User: The site on this cytochrome c domain-containing protein from Pseudoxanthomonas winnipegensis is mostly loops, mixing nonpolar side chains with exposed backbone. How can a nanobody satisfy both?

Target: MVSDRAGVRASAMAPPPSGGGVGAQTPSSSSRSARHRMPGVLAFLLLASPAVGASGQAADTVPFTAQQSAQGARVYAQHCAACHGQQLEGFSGPVLAGPAFYGRDMGVPLHATFQYMARDMPVGRPGSLRREDYAALMALILEKNGYPAGDVTLDYDTALHADAPLYFHRP

Starting nanobody: QVQLVESGGGLVQPGRSLRLSCAASGYSFSMYPFAWYRQAPGKQRELVASIFPGGTTKYADSVKGRFTISRDNGKNTVYLQMNSLKPEDTAVYYCNVGFRDYWGQGTQVTVSS

Backbone model:
């Protein structure tokens, strides 16, 4: 029962190796950036805060919060799930998360997907959601693809320009 | 859901051109990122060109300036225009839609005298 369905033959053919498939980047994808930040009062004075901002600037990290992702899930259920599946698994629209989502080697920048979503989705009512709802939807997609939530909100304008690759992080 | 049919490969002399086509079907064609990959005998498959939602493109250094990826949303087709072909471009070329397990069948391009 293999392939030959209208030109996707042997669709099980493995993607090319990329060598960069390490899911966890050194920038630590966890909530470290916000949770470990000492609110100003402490005496770490001399430390050049080497993790200052740099961790949030790494090519593979994207700030968003778990609360933001939860908002995204609500918006998603209302406006997106009918086409993209209840668990982002795809249906009439493409898959948005999981092993069948983008691989890192394709290099899809987050801003390319976000700009398209914000301009052209939902189908039939393009651009109709609030700016914070589009950012929340992106946070959901990130979380479901294995990006770690943290304490810094992903805002709309940041998502419009984010160069970080968008891909599924293997566990 | 997404189906890919590749065409346009063949045998050509150095310096000539070919255009590969990848006909795709699926809901919201414009949302899909597409890429061409190639694999020469004894080598790993490598990315050649990508086109992303919104039209942004990316090219391998070895083909930049010679190859152009494009899409025609009216025909649900992605193209790879390959100009100034060289023997080192000889490979099987694969179309991939942004899902790791969804590939076209591949089309052979052979560049030789």
């Amino acid at each position: 029962m293999v392939s030959d369905r209208a030109g996707v033959r042997a669709s099980a053919m493995a993607p090319p190796p990329s060598g960069g498939g390490v899911g966890a980047q050194t920038p630590s994808s966890s909530s470290r950036s916000a949770r470990h930040r000492m609110p100003g009062v402490l005496a770490f004075l001399l430390l050049a805060s080497p993790a200052v901002g740099a961790s949030g600037q790494a090519a593979d990290t994207v700030p968003f919060t778990a609360q933001q992702s939860a908002q995204g899930a609500r918006v998603y259920a209302q406006h997106c799930a009918a086409c993209h599946g209840q668990q982002l698994e795809g249906f009439s629209g493409p898959v948005l998360a999981g092993p069948a989502f983008y691989g890192r080697d394709m290099g899809v920048p987050l801003h390319a997907t976000f700009q398209y979503m914000a301009r052209d989705m939902p189908v039939g009512r393009p651009g109709s959601l609030r700016r914070e709802d589009y950012a929340a939807l992106m946070a959901l997609i990130l979380e479901k693809n294995g990006y770690p939530a943290g304490d810094v909100t992903l805002d709309y304008d940041t998502a419009l320009h984010a160069d970080a690759p968008l891909y599924f992080h293997r566990p | 859901q997404v189906q890919l049919v590749e065409s346009g490969g063949g045998l050509v002399q150095p310096g000539r051109s070919l255009r590969l086509s990848c006909a795709a079907s699926g809901y919201s064609f414009s949302m899909y990122p597409f890429a061409w990959y190639r694999q020469a005998p004894g080598k790993q498959r490598e990315l050649v060109a990508s086109i992303f939602p919104g039209g942004t493109t990316k090219y391998a250094d070895s083909v930049k300036g010679r190859f152009t990826i494009s899409r025609d949303n009216g025909k649900n087709t992605v193209y790879l225009q390959m100009n100034s072909l060289k023997p080192e471009d000889t490979a099987v070329y694969y179309c991939n839609v942004g899902f790791r397990d969804y590939w076209g069948q591949g089309t052979q391009v052979t560049v030789s005298s």

Advisor: It needs to cover nonpolar surface while supplying hydrogen-bond partners. All structures and binding effects here are computed, not measured. Numbering is sequential along each chain, and replacements are always in the binder.

User: The first step pairs Tyr27Arg with Phe52Trp. What happens?

Advisor: Tyr27 in CDR1 touches target Val123, and Phe52 in CDR2 covers target Gly107, Val108 and Pro109. The pair is expected to reduce affinity. No reliable pose emerges, so neither added charge nor bulk can be singled out.

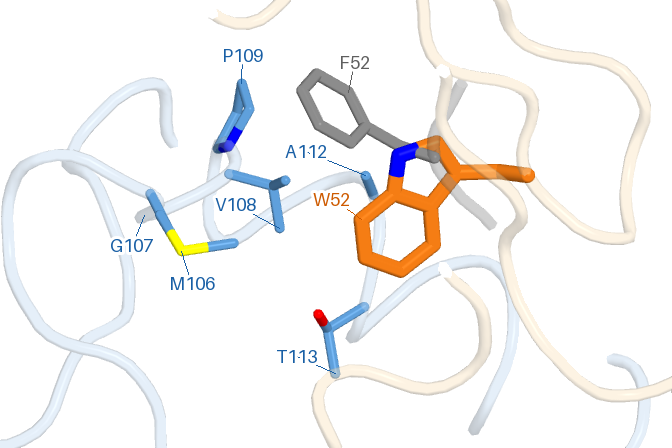
Phe52Trp near target Val108 and Pro109, with the old side chain gray, the new orange and target residues blue. The close-ups each come from a single predicted structure, whose polar contacts are dashed; the discussion ignores those that don't recur across predictions.

User: What about Met31Ser with Pro53Asp?

Advisor: Both original residues touch target Tyr116, and Met31 also reaches target Pro94 and Met121. The modelled interface deteriorates sharply. Placement is uncertain, but polar groups may suit this nonpolar patch poorly.

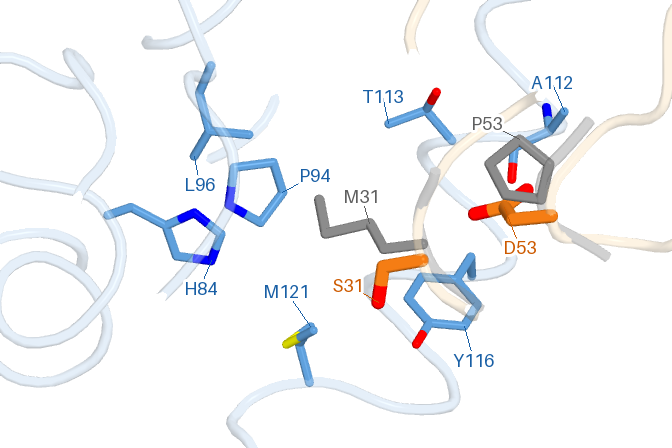
Met31Ser and Pro53Asp overlaid on the earlier pose, near target Pro94 and Tyr116.

User: And Pro33Arg with Pro53Leu?

Advisor: Pro33 rests against target Tyr102 and Val108, Pro53 against target Tyr116. This is expected to reduce affinity greatly. Without a dependable pose, crowding by arginine is only a guess.

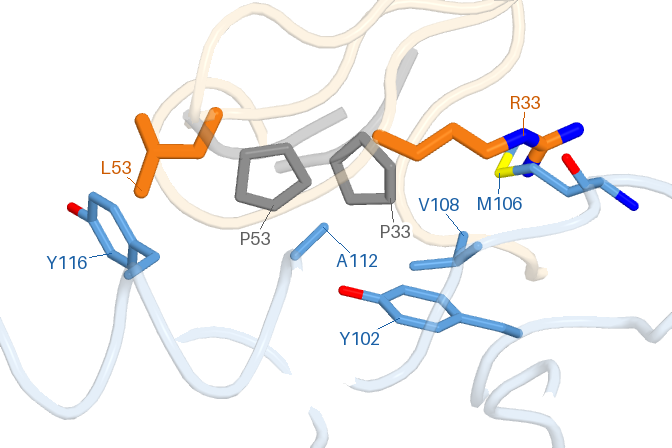
Pro33Arg and Pro53Leu overlaid on the earlier pose, near target Tyr102 and Tyr116.

User: How do Pro33Ala and Phe99Asp fare?

Advisor: Pro33 touches target Tyr102 and Val108; Phe99 in CDR3 meets target Pro94 and Val95. The modelled interface improves, making this the running best. The binder shifts, Asp99 has no stable partner, and the Ala33 backbone hydrogen-bonds to target Tyr102. Unlike proline, alanine has a backbone NH, which may explain the gain, though neither replacement is isolated.

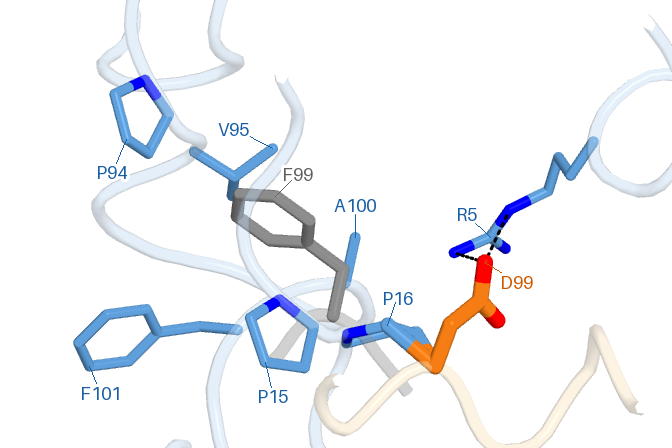
Phe99Asp near target Pro94 and Val95.

User: What does Asp101Gly do from there?

Advisor: Asp101 in CDR3 only grazes target Met1. Replacing it is expected to reduce affinity. Glycine makes no lasting contact and the pose moves, perhaps because the loop loosens.

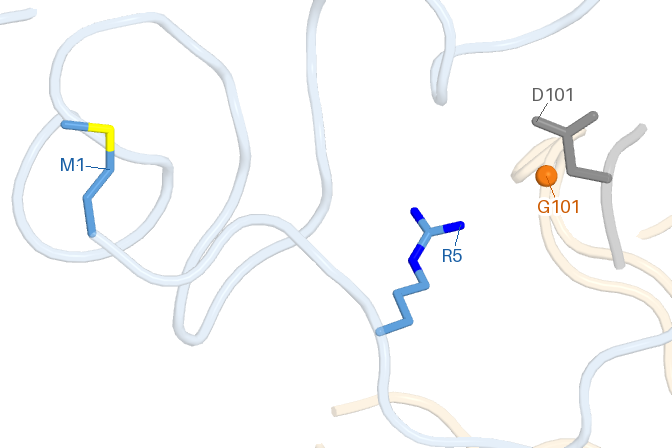
Asp101Gly near target Met1 and Arg5.

User: And Tyr32Met with Ala33Pro?

Advisor: Tyr32 touches target Pro94, while Ala33 bonds to target Tyr102. The modelled interface deteriorates markedly. Met32 keeps its predecessor's contact and Pro33 touches more residues, but the bond disappears, as does one from binder Ser50 to target Met106. Extra packing apparently cannot compensate.

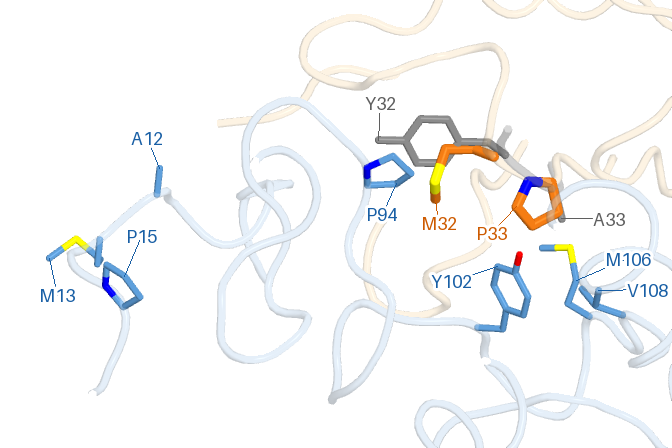
Tyr32Met and Ala33Pro near target Pro94 and Tyr102.

User: What follows from Ser28Lys, Ser50Arg and Arg100Lys?

Advisor: Ser50 hydrogen-bonds to the target's Met106 backbone; the other two merely brush target loops. Together the replacements are expected to reduce affinity substantially. No trustworthy pose results, though arginine may not fit where the small serine sits.

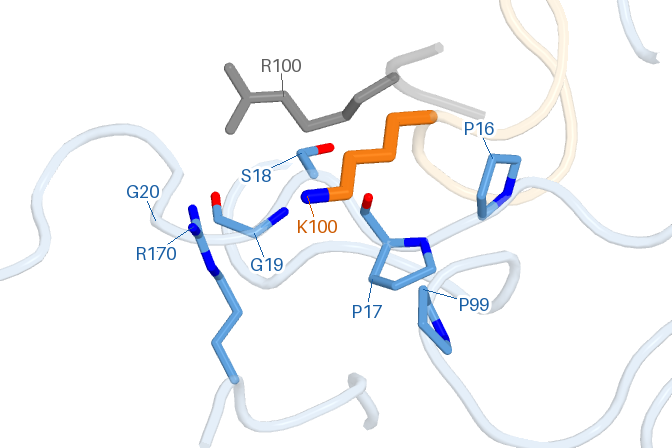
Arg100Lys overlaid on the earlier pose, near target Ser18 and Gly20.

User: And Phe52Leu alone?

Advisor: Phe52 lies across target Gly107, Val108 and Pro109. With leucine, the modelled interface deteriorates. Only the Val108 contact survives, and the shifted binder loses hydrogen bonds to target Tyr102 and Tyr116, a plausible source of the cost.

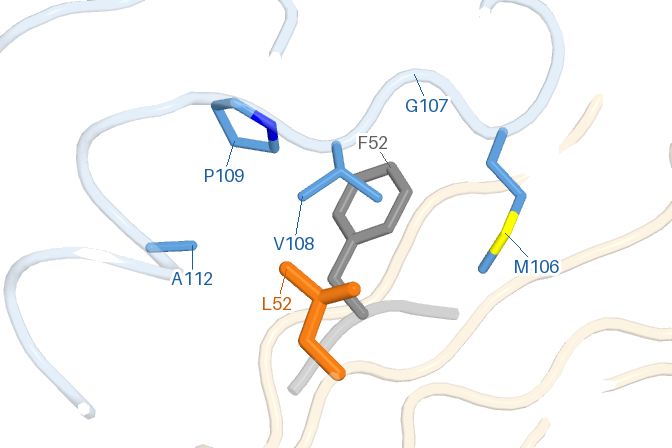
Phe52Leu near target Gly107, Val108 and Pro109.

User: What about Gly98Val?

Advisor: Gly98 in CDR3 skims target Phe101 and Met106. This step is expected to reduce affinity. Valine packs against Met106, but binder Ala33 loses its bond to target Tyr102, suggesting that the branched side chain displaces the binder.

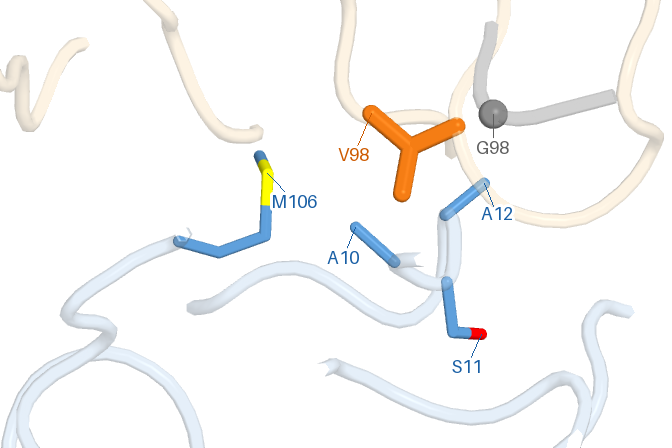
Gly98Val near target Met106, with the old binder overlaid on the new pose.

User: And Phe52Ala?

Advisor: This removes the ring covering target Gly107, Val108 and Pro109. The modelled interface improves, giving a new running best. Ala52 hardly reaches the target, but binder Ser50 now packs against target Met106, binder Thr56 meets target Pro109, and binder Lys58 bonds to the target's Asp105 backbone. Alanine may let its neighbours settle closer, whereas leucine sacrifices packing without freeing enough room.

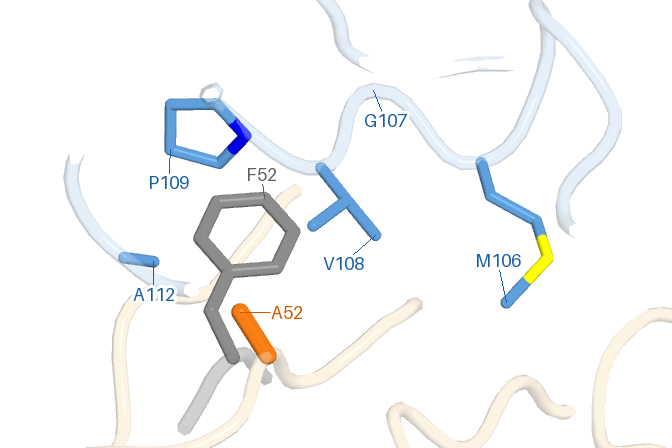
Phe52Ala near target Val108 and Ala112.

User: How about Ser28Leu, Ser30Asp and Thr56Ala?

Advisor: Ser28 brushes target residues Ser92 to Pro94, Ser30 grazes target Tyr116, and Thr56 touches target Pro109. The trio is expected to enhance affinity and becomes the running best. Leu28 packs against target Pro94, Met121 and Val123, Asp30 meets Tyr116, and Ala56 nearly loses contact. Burying leucine plausibly helps, but the pose shifts and individual contributions remain unresolved.

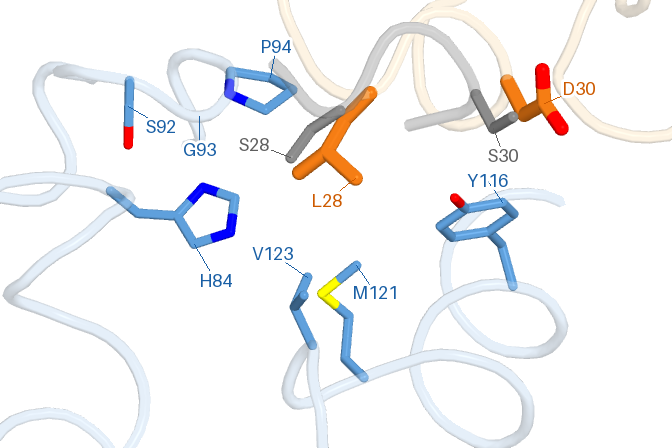
Ser28Leu and Ser30Asp near target Pro94, Tyr116, Met121 and Val123.

User: What do Ala33Tyr and Arg100Trp do?

Advisor: Ala33 sits against target Tyr102 and Val108, and Arg100 now forms a salt bridge with target Asp105. The modelled interface deteriorates severely. There is no credible pose; crowding and the lost charge pair are both possible causes.

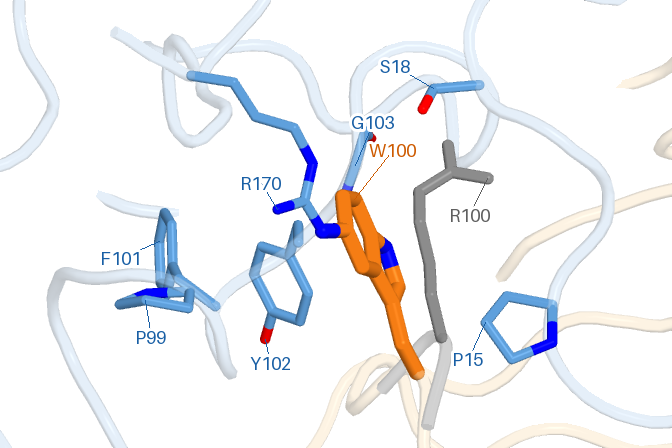
Arg100Trp near target Phe101 and Tyr102.

User: And Asp99Glu with Arg100Tyr?

Advisor: Asp99 touches target Ala100, and binder Arg100 pairs with target Asp105. The step is expected to reduce affinity considerably. Glu99 keeps the Ala100 contact, while Tyr100 touches target Gly103 and hydrogen-bonds to Asp105. A neutral hydroxyl probably substitutes poorly for a positive charge.

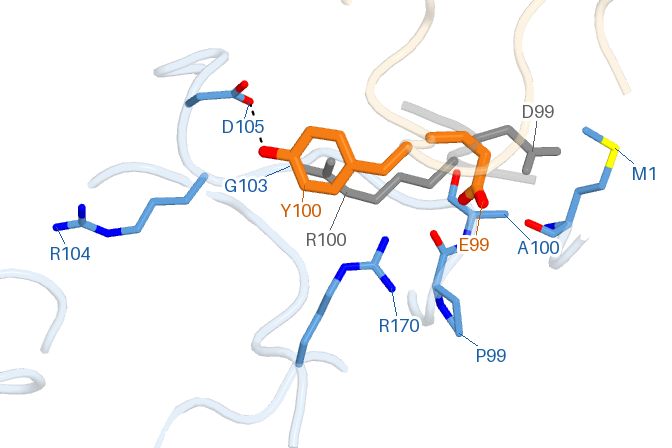
Asp99Glu and Arg100Tyr near target Ala100 and Asp105.

User: What about Tyr27Trp with Asp99Gly?

Advisor: Tyr27 rests on target Ser92, Asp99 on target Ala100. Here the modelled interface deteriorates. The new residues hydrogen-bond to the target backbone at Ser92 and Phe101, but the binder loses packing against target Val123 and Ala112, which may outweigh those bonds.

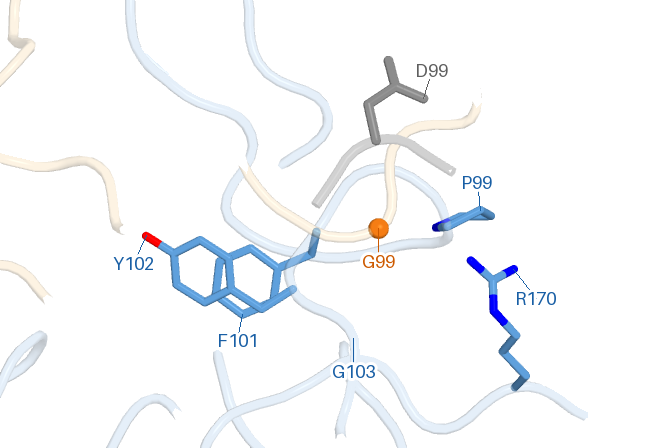
Asp99Gly near target Phe101, with the old binder overlaid on the new pose.

User: And Met31Ser with Asp101Glu?

Advisor: Met31 contacts target His84, Pro94 and Tyr116; Asp101 touches target Ala12. This is expected to reduce affinity strongly. Ser31 no longer reaches His84, and Glu101 finds no steady partner. Both variants containing Ser31 fare badly, hinting that methionine's reach matters, though neither isolates it.

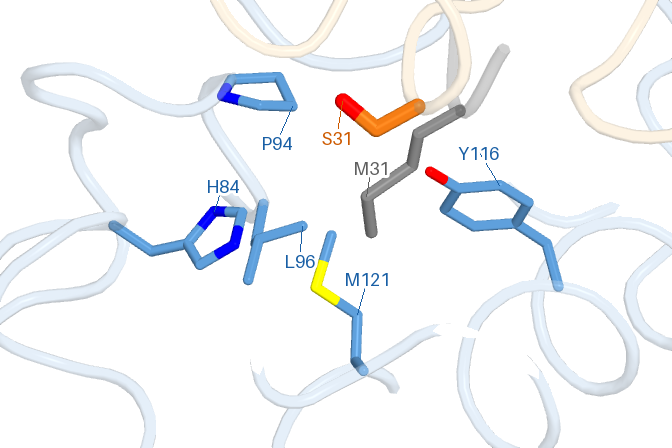
Met31Ser near target His84, Pro94 and Tyr116.

User: How do Asp99Gly and Asp101Gly behave together?

Advisor: The aspartates touch target Ala100 and Ala12, respectively. Without them, the modelled interface deteriorates greatly. Gly99 makes backbone hydrogen bonds with target Ser18, Ala100 and Phe101, while Gly101 loses contact. The added glycines may make CDR3 too flexible to profit from those bonds.

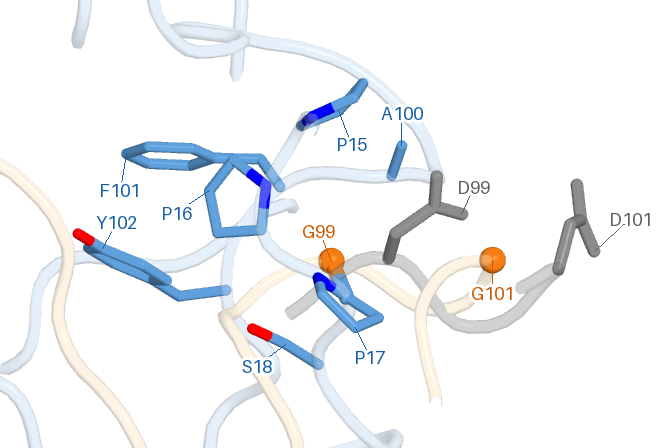
Asp99Gly and Asp101Gly near target Ser18, Ala100 and Phe101.

User: And Asp30Phe with Ala33Arg?

Advisor: Asp30 lies against target Tyr116, and Ala33 bonds to target Tyr102. The pair is expected to reduce affinity sharply. No reliable pose emerges, but the result is consistent with limited room at binder position 33.

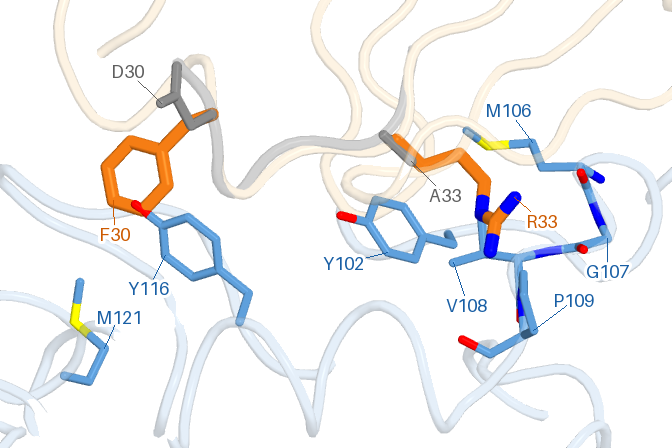
Asp30Phe and Ala33Arg overlaid on the earlier pose, near target Tyr102 and Tyr116.

User: Which design comes out best overall?

Advisor: The one carrying Ser28Leu, Ser30Asp, Pro33Ala, Phe52Ala, Thr56Ala and Phe99Asp. Its modelled interface improves greatly on the start and is predicted with confidence.

Final nanobody: QVQLVESGGGLVQPGRSLRLSCAASGYLFDMYAFAWYRQAPGKQRELVASIAPGGATKYADSVKGRFTISRDNGKNTVYLQMNSLKPEDTAVYYCNVGDRDYWGQGTQVTVSS

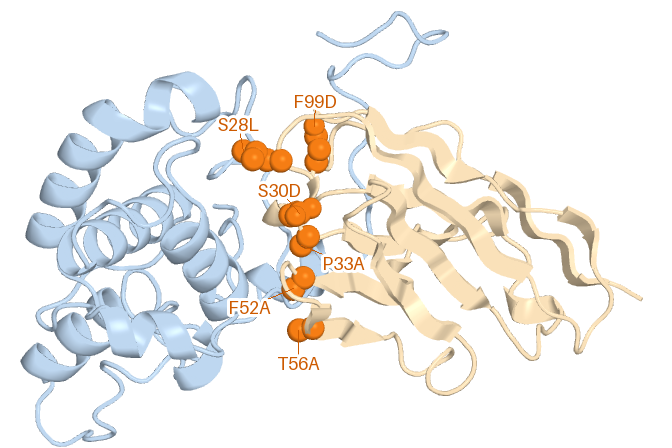
The final complex, target pale blue and binder pale orange, with changed side chains as orange spheres.

User: So what does this target want from a binder?

Advisor: The predictions favor nonpolar side chains at binder positions 28 and 31, covering the target patch around Pro94, Tyr116, Met121 and Val123. They favor alanine at 33, whose backbone bonds to target Tyr102, and at 52, where it apparently lets binder Ser50 and Lys58 both engage the target backbone. A positive side chain at binder position 100 suits target Asp105, which also hydrogen-bonds to binder Tyr37.

They disfavor proline or bulk at binder position 33, leucine at 52, valine at 98, aromatics at 100 and glycine at 99 or 101, although several of these lessons rest on combined replacements. New contacts seem to offer little when they disturb the packing and hydrogen bonds already in place.